Side-chain swaps in a minibinder for a DUF7344 protein

The target is a DUF7344 domain-containing protein from Halobacteriales.

Target sequence: MSQTTSRTTDDGRTVIDLSADERHELLAAQRRRVALAVLAERAAPTELDDLARAVAAREGEDPPAEAVERLAVSLHHVHLPRMDELGVVDYDPSANRVDTVRALATA

Starting binder sequence: MITIYRYKGVIAVIIMKEKKGIVDVEIILRLSSGKILRKHRYFILGENIYDLLYYRILKNEEDKLEFVVDLFRDYGVPVSKEELEVEVISNN

The two are predicted to dock like this:
Amino acid sequence: MSQTTSRTTDDGRTVIDLSADERHELLAAQRRRVALAVLAERAAPTELDDLARAVAAREGEDPPAEAVERLAVSLHHVHLPRMDELGVVDYDPSANRVDTVRALATA
Amino acid sequence: MITIYRYKGVIAVIIMKEKKGIVDVEIILRLSSGKILRKHRYFILGENIYDLLYYRILKNEEDKLEFVVDLFRDYGVPVSKEELEVEVISNN
């Protein structure tokens, strides 16, 4: 699907604009910043459990399985749905998979 | 069942209703002024492993507390478990 005058990054992601409040909400938590970085690095559909492990590993050395499980639950029920609502990701909750990640416009 | 978590003018409300094998969960994170920071409603139907894990977390008070600590931090409110005031309103 073609978008009018939309920008893309060097790695091919579509750039989106968020309001200042939306950008602040999205980026306030290190967890969401790390999740976006992991997704950008992969440049491919990412399974939830892989994302959760990668994020958990960056938040602490050798995270226990229970912490990874809580993170995956939070990503599935709280973070990825909100990020999808904002248009930053396309999350398929039935497949537990992030299909697309977009880049934030630089202010 | 309604559980309310408070810290410095920030309030998280978790509303959990169970009926006929369906678990209806609503999470409201707001300021004491009434401004909504996040509102999310989800029906746990048991078809997804993360639904089953979510249910287990929400049924265990310590796990639920940890989940809420993460929620506060995710919206820019760094808090420890010890700093959260907890009120449980039980009744289905």
């Amino acid at each position: 699907m073609s978008q009018t005058t939309s920008r893309t990054t060097d790695d091919g992601r579509t750039v989106i604009d968020l309001s200042a409040d939306e950008r602040h909400e999205l980026l306030a938590a290190q967890r969401r910043r790390v999740a976006l970085a992991v997704l950008a690095e992969r440049a491919a559909p990412t399974e939830l459990d892989d994302l959760a492990r990668a994020v958990a590993a960056r938040e602490g050395e050798d995270p226990p399985a229970e912490a990874v499980e809580r993170l995956a639950v939070s990503l599935h029920h709280v973070h990825l749905p909100r990020m999808d609502e904002l248009g930053v990701v396309d999350y398929d909750p039935s497949a537990n998979r992030v299909d697309t990640v977009r880049a934030l416009a630089t202010a | 069942m309604i559980t309310i978590y408070r810290y410095k003018g920030v309030i998280a409300v978790i509303i959990m209703k169970e009926k006929k094998g369906i678990v209806d969960v609503e999470i409201i994170l707001r300021l004491s002024s009434g401004k909504i920071l996040r509102k999310h409603r989800y029906f746990i139907l048991g078809e997804n492993i993360y639904d089953l894990l979510y249910y287990r977390i929400l049924k265990n008070e310590e796990d639920k507390l940890e989940f809420v600590v993460d929620l506060f931090r995710d919206y820019g409110v760094p808090v420890s478990k010890e700093e959260l005031e907890v009120e449980v309103i039980s009744n289905n």

Every structure and outcome here is computed, and none is measured.

What happens when the binder's Ile57 goes to Arg and its Tyr75 to Asn?

Result: Predicted affinity decreases sharply from the start. Ile57 rests against the target's Arg70 and Val73, while Tyr75 only grazes its Glu25 and Arg32. The model cannot place the new design reliably. A positive charge beside Arg70 is a plausible cause, but the swaps cannot be separated.

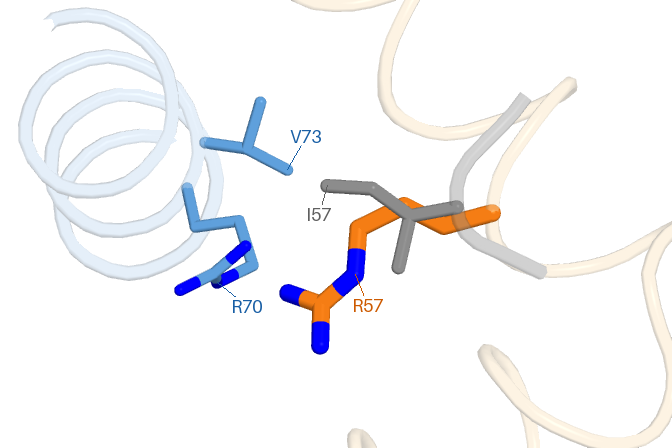
Ile57 to Arg near the target's Arg70 and Val73, with the old side chain gray, the new one orange and target residues blue. Dashes in these pictures mark polar contacts in a single prediction; a bond that most other predictions lack is treated as absent in the text.

How does the binder fare with Asp51 to Tyr and Tyr54 to Gln?

Result: It is much less likely to bind, by the model. Asp51 lightly touches the target's His76 and His77, and Tyr54 covers its Val73 and His77. No dependable arrangement emerges after the swaps. Losing the ring at 54 may cost packing, or adding one at 51 may crowd the histidines.

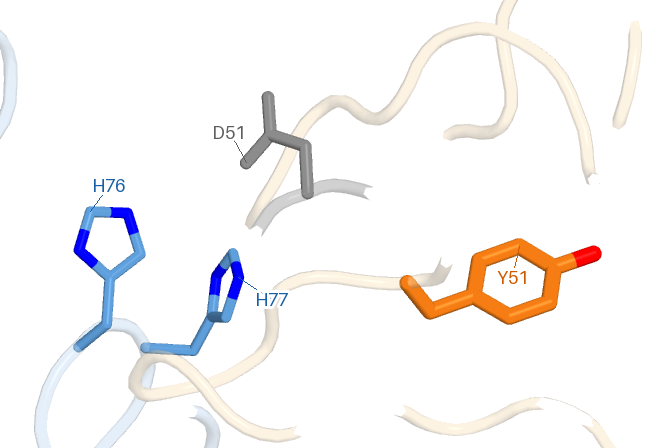
Asp51 to Tyr, overlaid on the earlier pose, beside the target's His76 and His77.

What does Tyr50 to Ala do in the binder's first helix?

Result: Computed binding goes down steeply. Tyr50 nestles among the target's Leu48, Ala72, His76 and Asn96, and its backbone hydrogen-bonds to His77. With alanine, the binder's placement becomes uncertain, probably because a methyl group cannot fill the ring's space.

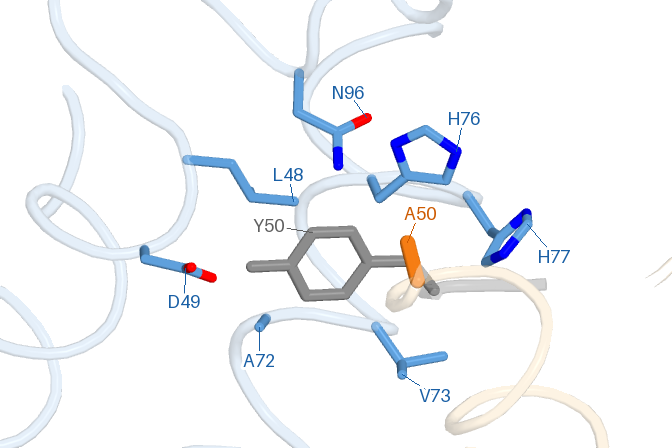
Tyr50 to Ala among the target's Leu48, Ala72, His76 and Asn96.

And Tyr50 to Ile at the same binder position?

Result: This is a poorer predicted binder than the start. Isoleucine meets the target's Leu48, Val73 and His76, but lacks tyrosine's contacts with Ala72, His77 and Asn96. The binder's Leu53 also leaves Val73. The penalty is smaller than with alanine, suggesting that hydrophobic bulk partly replaces the ring.

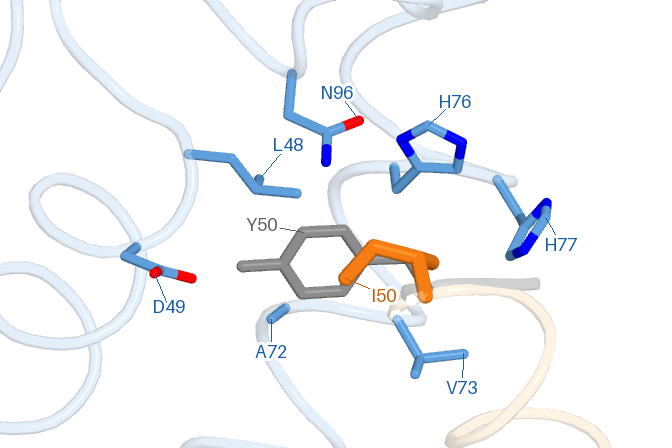
Tyr50 to Ile near the target's Leu48, Val73 and His76.

What if the binder combines Tyr50 to Ile with Ile57 to Met?

Result: Predicted affinity decreases relative to the start. Ile50 touches the target's Leu48, Ala72, Val73 and His76, while Met57 keeps Val73 but loses Arg70. Hydrogen bonds from the binder's His40 and Asn48 disappear. Flexible methionine apparently does not make up for the missing tyrosine.

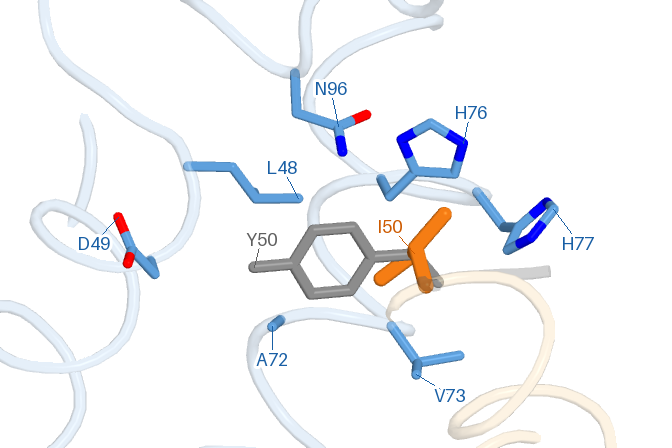
Tyr50 to Ile in the paired design, with the target's Leu48, Ala72, Val73 and His76.

What comes of Tyr54 to Phe, which removes a hydroxyl from the binder?

Result: Computed binding is about unchanged, and the swap is not kept. Phenylalanine covers the target's Val73 and His77 as tyrosine does, while contacts elsewhere are both gained and lost. The hydroxyl appears dispensable.

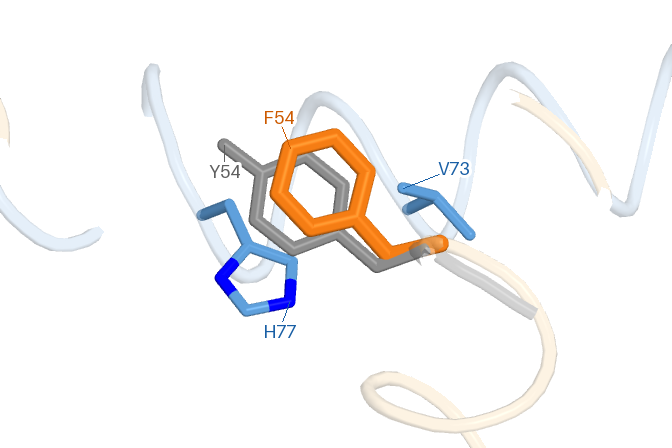
Tyr54 to Phe against the target's Val73 and His77.

How about His40 to Gln, on the binder's fourth strand?

Result: Predicted affinity holds steady, so the start remains the best design so far. Both residues hydrogen-bond to the backbone of the target's His77, which suggests that an amide can stand in for the imidazole here.

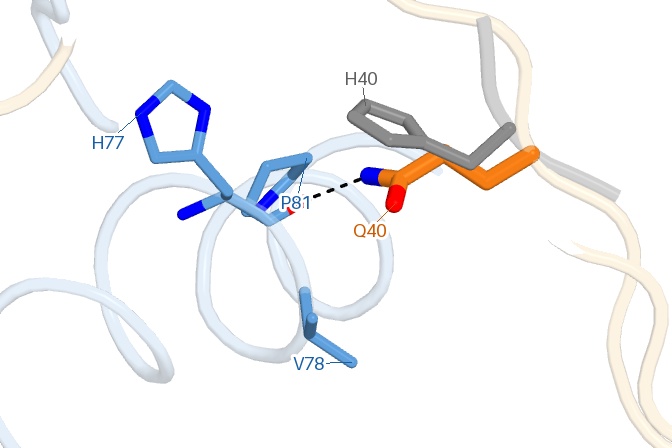
His40 to Gln near the target's His77, Val78 and Pro81.

What follows from Asp63 to Lys, in the binder's second helix?

Result: Computed binding goes up greatly, making this the best design so far. Asp63 has no lasting target contact, whereas Lys63 forms a salt bridge with the target's Glu66. The binder's own Glu66 gains a salt bridge to the target's Arg70, and its Asp51 a hydrogen bond to the target's His76, although some other contacts lapse. Reversing the charge probably suits this acidic spot. Lys63 is carried forward.

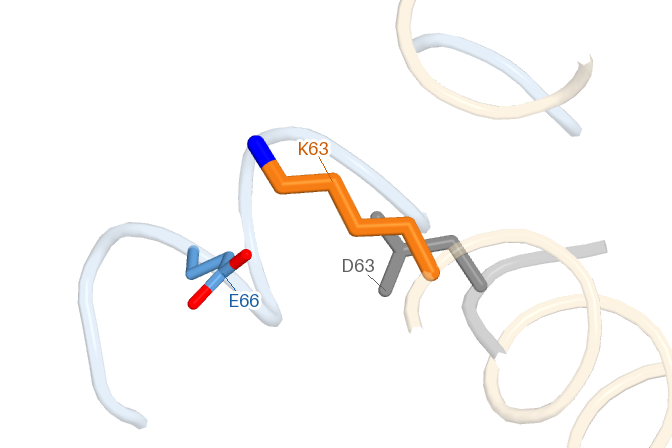
Asp63 to Lys beside the target's Glu66.

With Lys63 in place, what does the binder's Asp70 to Asn do?

Result: The swap is expected to hurt badly. Asp70 forms salt bridges with the target's Arg31 and Arg70. Asn70 holds no stable contact, and the binder shifts position. Since the side chains are similar in size, the missing negative charge is the likely cause.

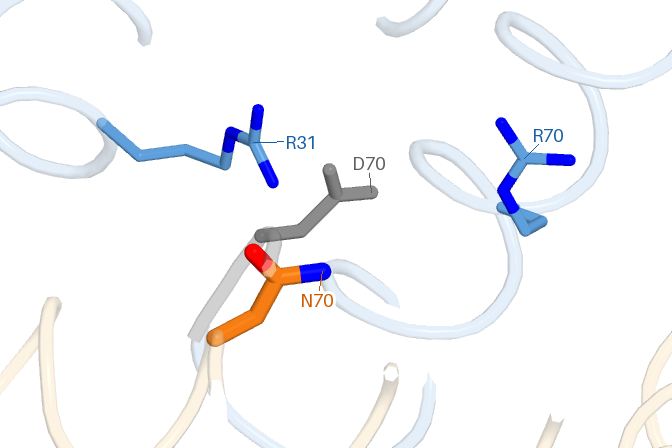
Asp70 to Asn with the target's Arg31 and Arg70.

Where does Ile57 to Gln leave the binder?

Result: It becomes a far poorer predicted binder. Isoleucine fits against the target's Arg70 and Val73, which glutamine merely brushes, and the binder's Phe67 loses the target's Ser74. Valine and the carbon stem of arginine seem to prefer a nonpolar neighbor.

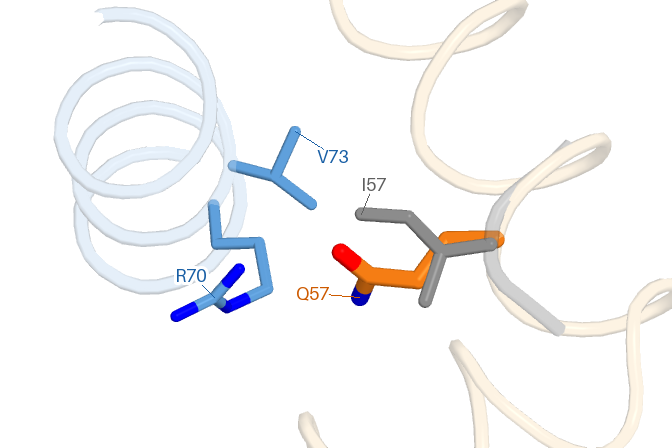
Ile57 to Gln near the target's Arg70 and Val73.

What is the effect of Leu53 to Ile in the binder's first helix?

Result: The design is about as likely to bind, by the model, and Leu53 stays. Isoleucine retains contact with the target's Val73 and adds Glu69 without evident benefit. Either branched hydrophobic shape seems adequate.

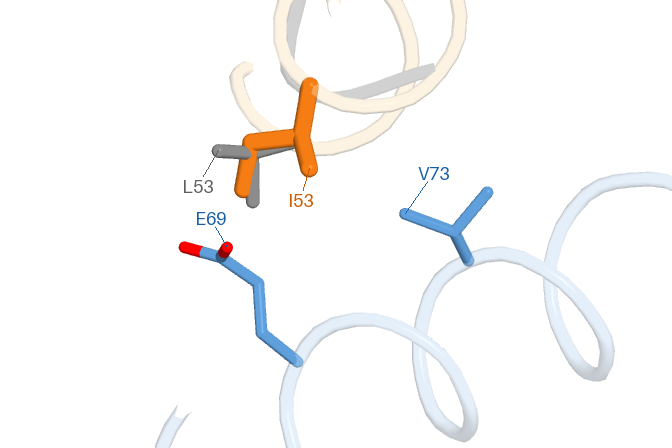
Leu53 to Ile beside the target's Glu69 and Val73.

How do Tyr50 to Asp and Tyr54 to Leu work together on the binder?

Result: Predicted affinity decreases a great deal. Asp50 touches the target's His76 and hydrogen-bonds to Asn96, but gives up Leu48 and Ala72 and sits near the negative Asp49. Leu54 still reaches the target's Val73 and His77. Repulsion and lost packing at 50 could explain the fall, though the swap at 54 may contribute.

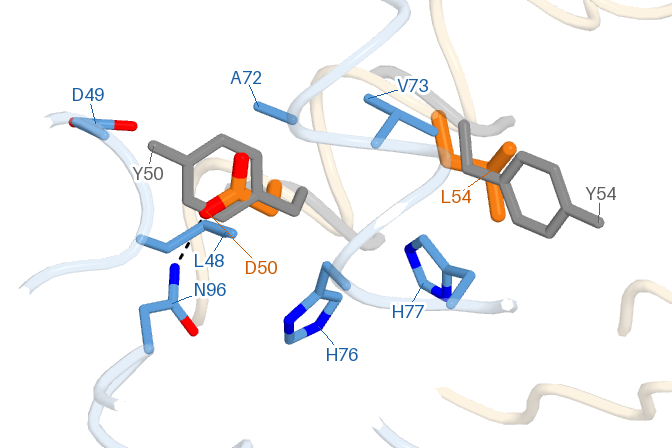
Tyr50 to Asp and Tyr54 to Leu, with the target's Leu48, Asp49, Val73, His76 and His77.

What about the binder's Asn48 to Tyr alongside Tyr54 to Ile?

Result: The pair is expected to hurt severely. From a loop, Asn48 hydrogen-bonds to the target's Asn96 and Pro93 backbone, while Tyr54 lies over its Val73 and His77. The new design yields no trustworthy complex. A bulky ring may disrupt the loop's bonds, or isoleucine may substitute poorly for a flat ring.

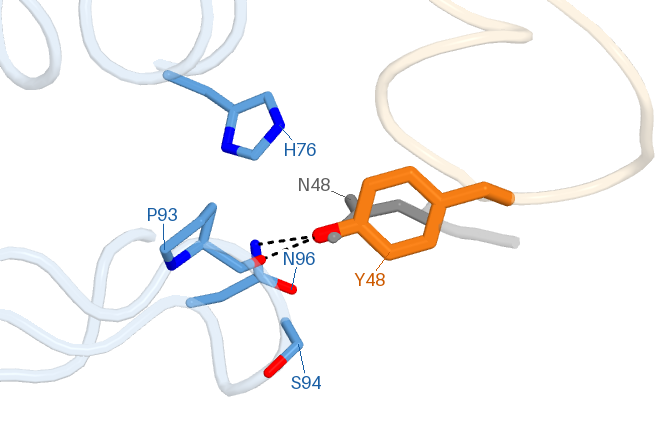
Asn48 to Tyr near the target's His76, Pro93, Ser94 and Asn96.

What changes with Asp74 to Ile in the binder's second helix?

Result: Computed binding goes far down. Although near the target's like-charged Glu59, Asp74 forms a salt bridge with Arg31, a hydrogen bond with His79 and a backbone hydrogen bond with Gln30. Isoleucine's side chain offers neither charge nor hydrogen bonds, which may be why the model finds no convincing fit.

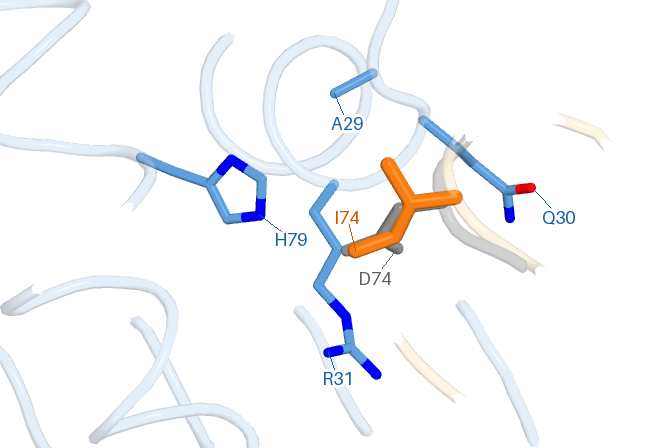
Asp74 to Ile, overlaid on the earlier pose, with the target's Ala29, Gln30, Arg31 and His79.

How does the binder respond to Phe67 to Lys?

Result: By the model, it is far less likely to bind. Phe67 leans against the target's Arg70 and Ser74, and with lysine the binding position is unresolved. The swap removes a broad ring and brings positive charge toward an arginine, and either could be responsible.

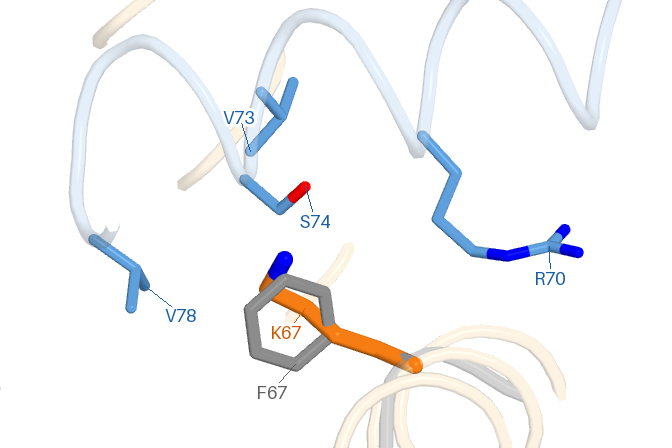
Phe67 to Lys, overlaid on the earlier pose, near the target's Arg70, Val73, Ser74 and Val78.

What do Lys35 to Glu and Glu66 to Asp, both on the binder, bring?

Result: Predicted affinity increases, and both swaps join the best design so far. Lys35 scarcely reaches the target's His24, whereas Glu35 hydrogen-bonds to it. The shorter Asp66 still touches the target's Arg70 but loses the salt bridge, and remains near the target's Glu66. The new hydrogen bond may help, but neither swap is tested alone.

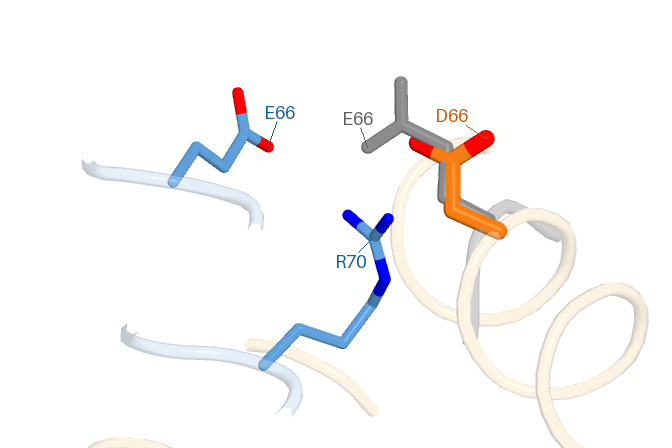
The binder's Glu66 to Asp beside the target's Glu66 and Arg70.

What happens with Lys39 to Tyr on the binder's fourth strand?

Result: This is a better predicted binder, and it becomes the best design so far. Both side chains contact the target's Val78, so the contacts alone do not explain the gain. A ring may cover the nonpolar valine better than a flexible, charged chain.

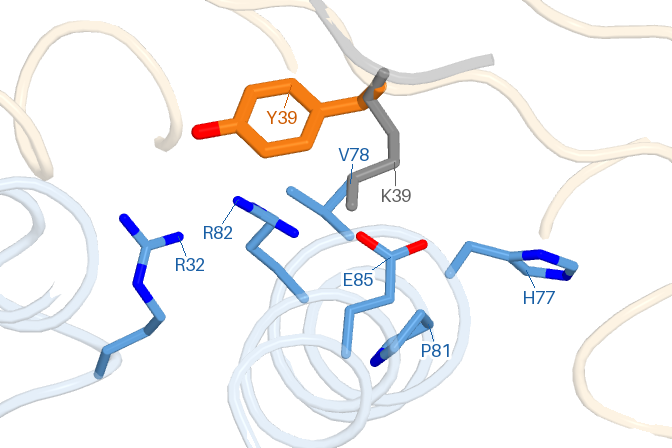
Lys39 to Tyr near the target's Arg32, Val78, Pro81 and Arg82.

How do the binder's Leu53 to Met and Phe67 to Glu play out?

Result: Computed binding goes down heavily. Met53 keeps the target's Val73 and adds Glu69. Glu67 trades packing against the target's Arg70 and Ser74 for a salt bridge to Arg70, and the binder's Ile57 and Asp70 also lose their packing against that arginine. Given the result with lysine at 67, the ring may matter more than charge, although Met53 could share the blame.

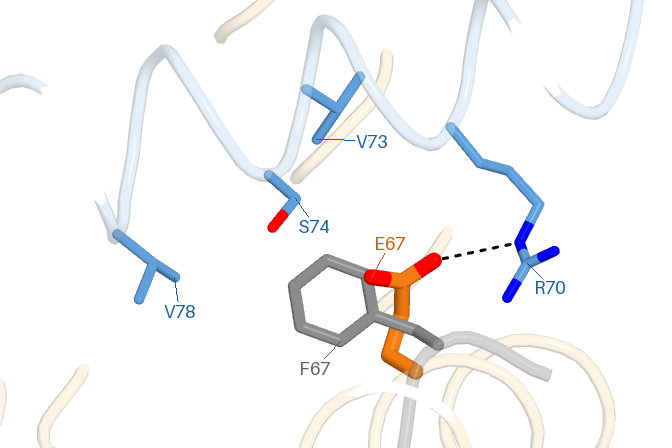
Phe67 to Glu with the target's Arg70, Val73, Ser74 and Val78.

The best design overall carries Lys35 to Glu, Lys39 to Tyr, Asp63 to Lys and Glu66 to Asp. It is a far better predicted binder than the start, and its interface is modelled with confidence.

Final binder sequence: MITIYRYKGVIAVIIMKEKKGIVDVEIILRLSSGEILRYHRYFILGENIYDLLYYRILKNEEKKLDFVVDLFRDYGVPVSKEELEVEVISNN

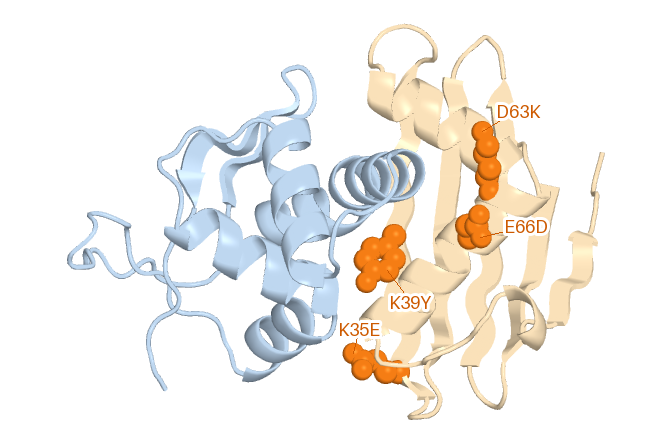
The whole final complex, with the target pale blue, the binder pale orange and side chains that differ from the start as orange spheres.

The predictions favor a binder that lays aromatic and nonpolar side chains along the target's helical surface from Arg70 to Val78. On the binder, that means tyrosine at 50, tyrosine or phenylalanine at 54, leucine or isoleucine at 53, isoleucine at 57, phenylalanine at 67 and tyrosine at 39.

Around that core, they favor matched polar partners. The binder's Asp70 and Asp74 pair with the target's Arg31, Asp70 also pairs with its Arg70, and Asn48 bonds to its Pro93 and Asn96. Lysine is preferred over aspartate at binder position 63, although its salt bridge is not among the final design's contacts, and Glu35 and Asp66 are supported only as a pair. The predictions argue against shrinking the binder's Tyr50, putting polar or charged side chains at 57 or 67, and removing the negative charge at 70 or 74.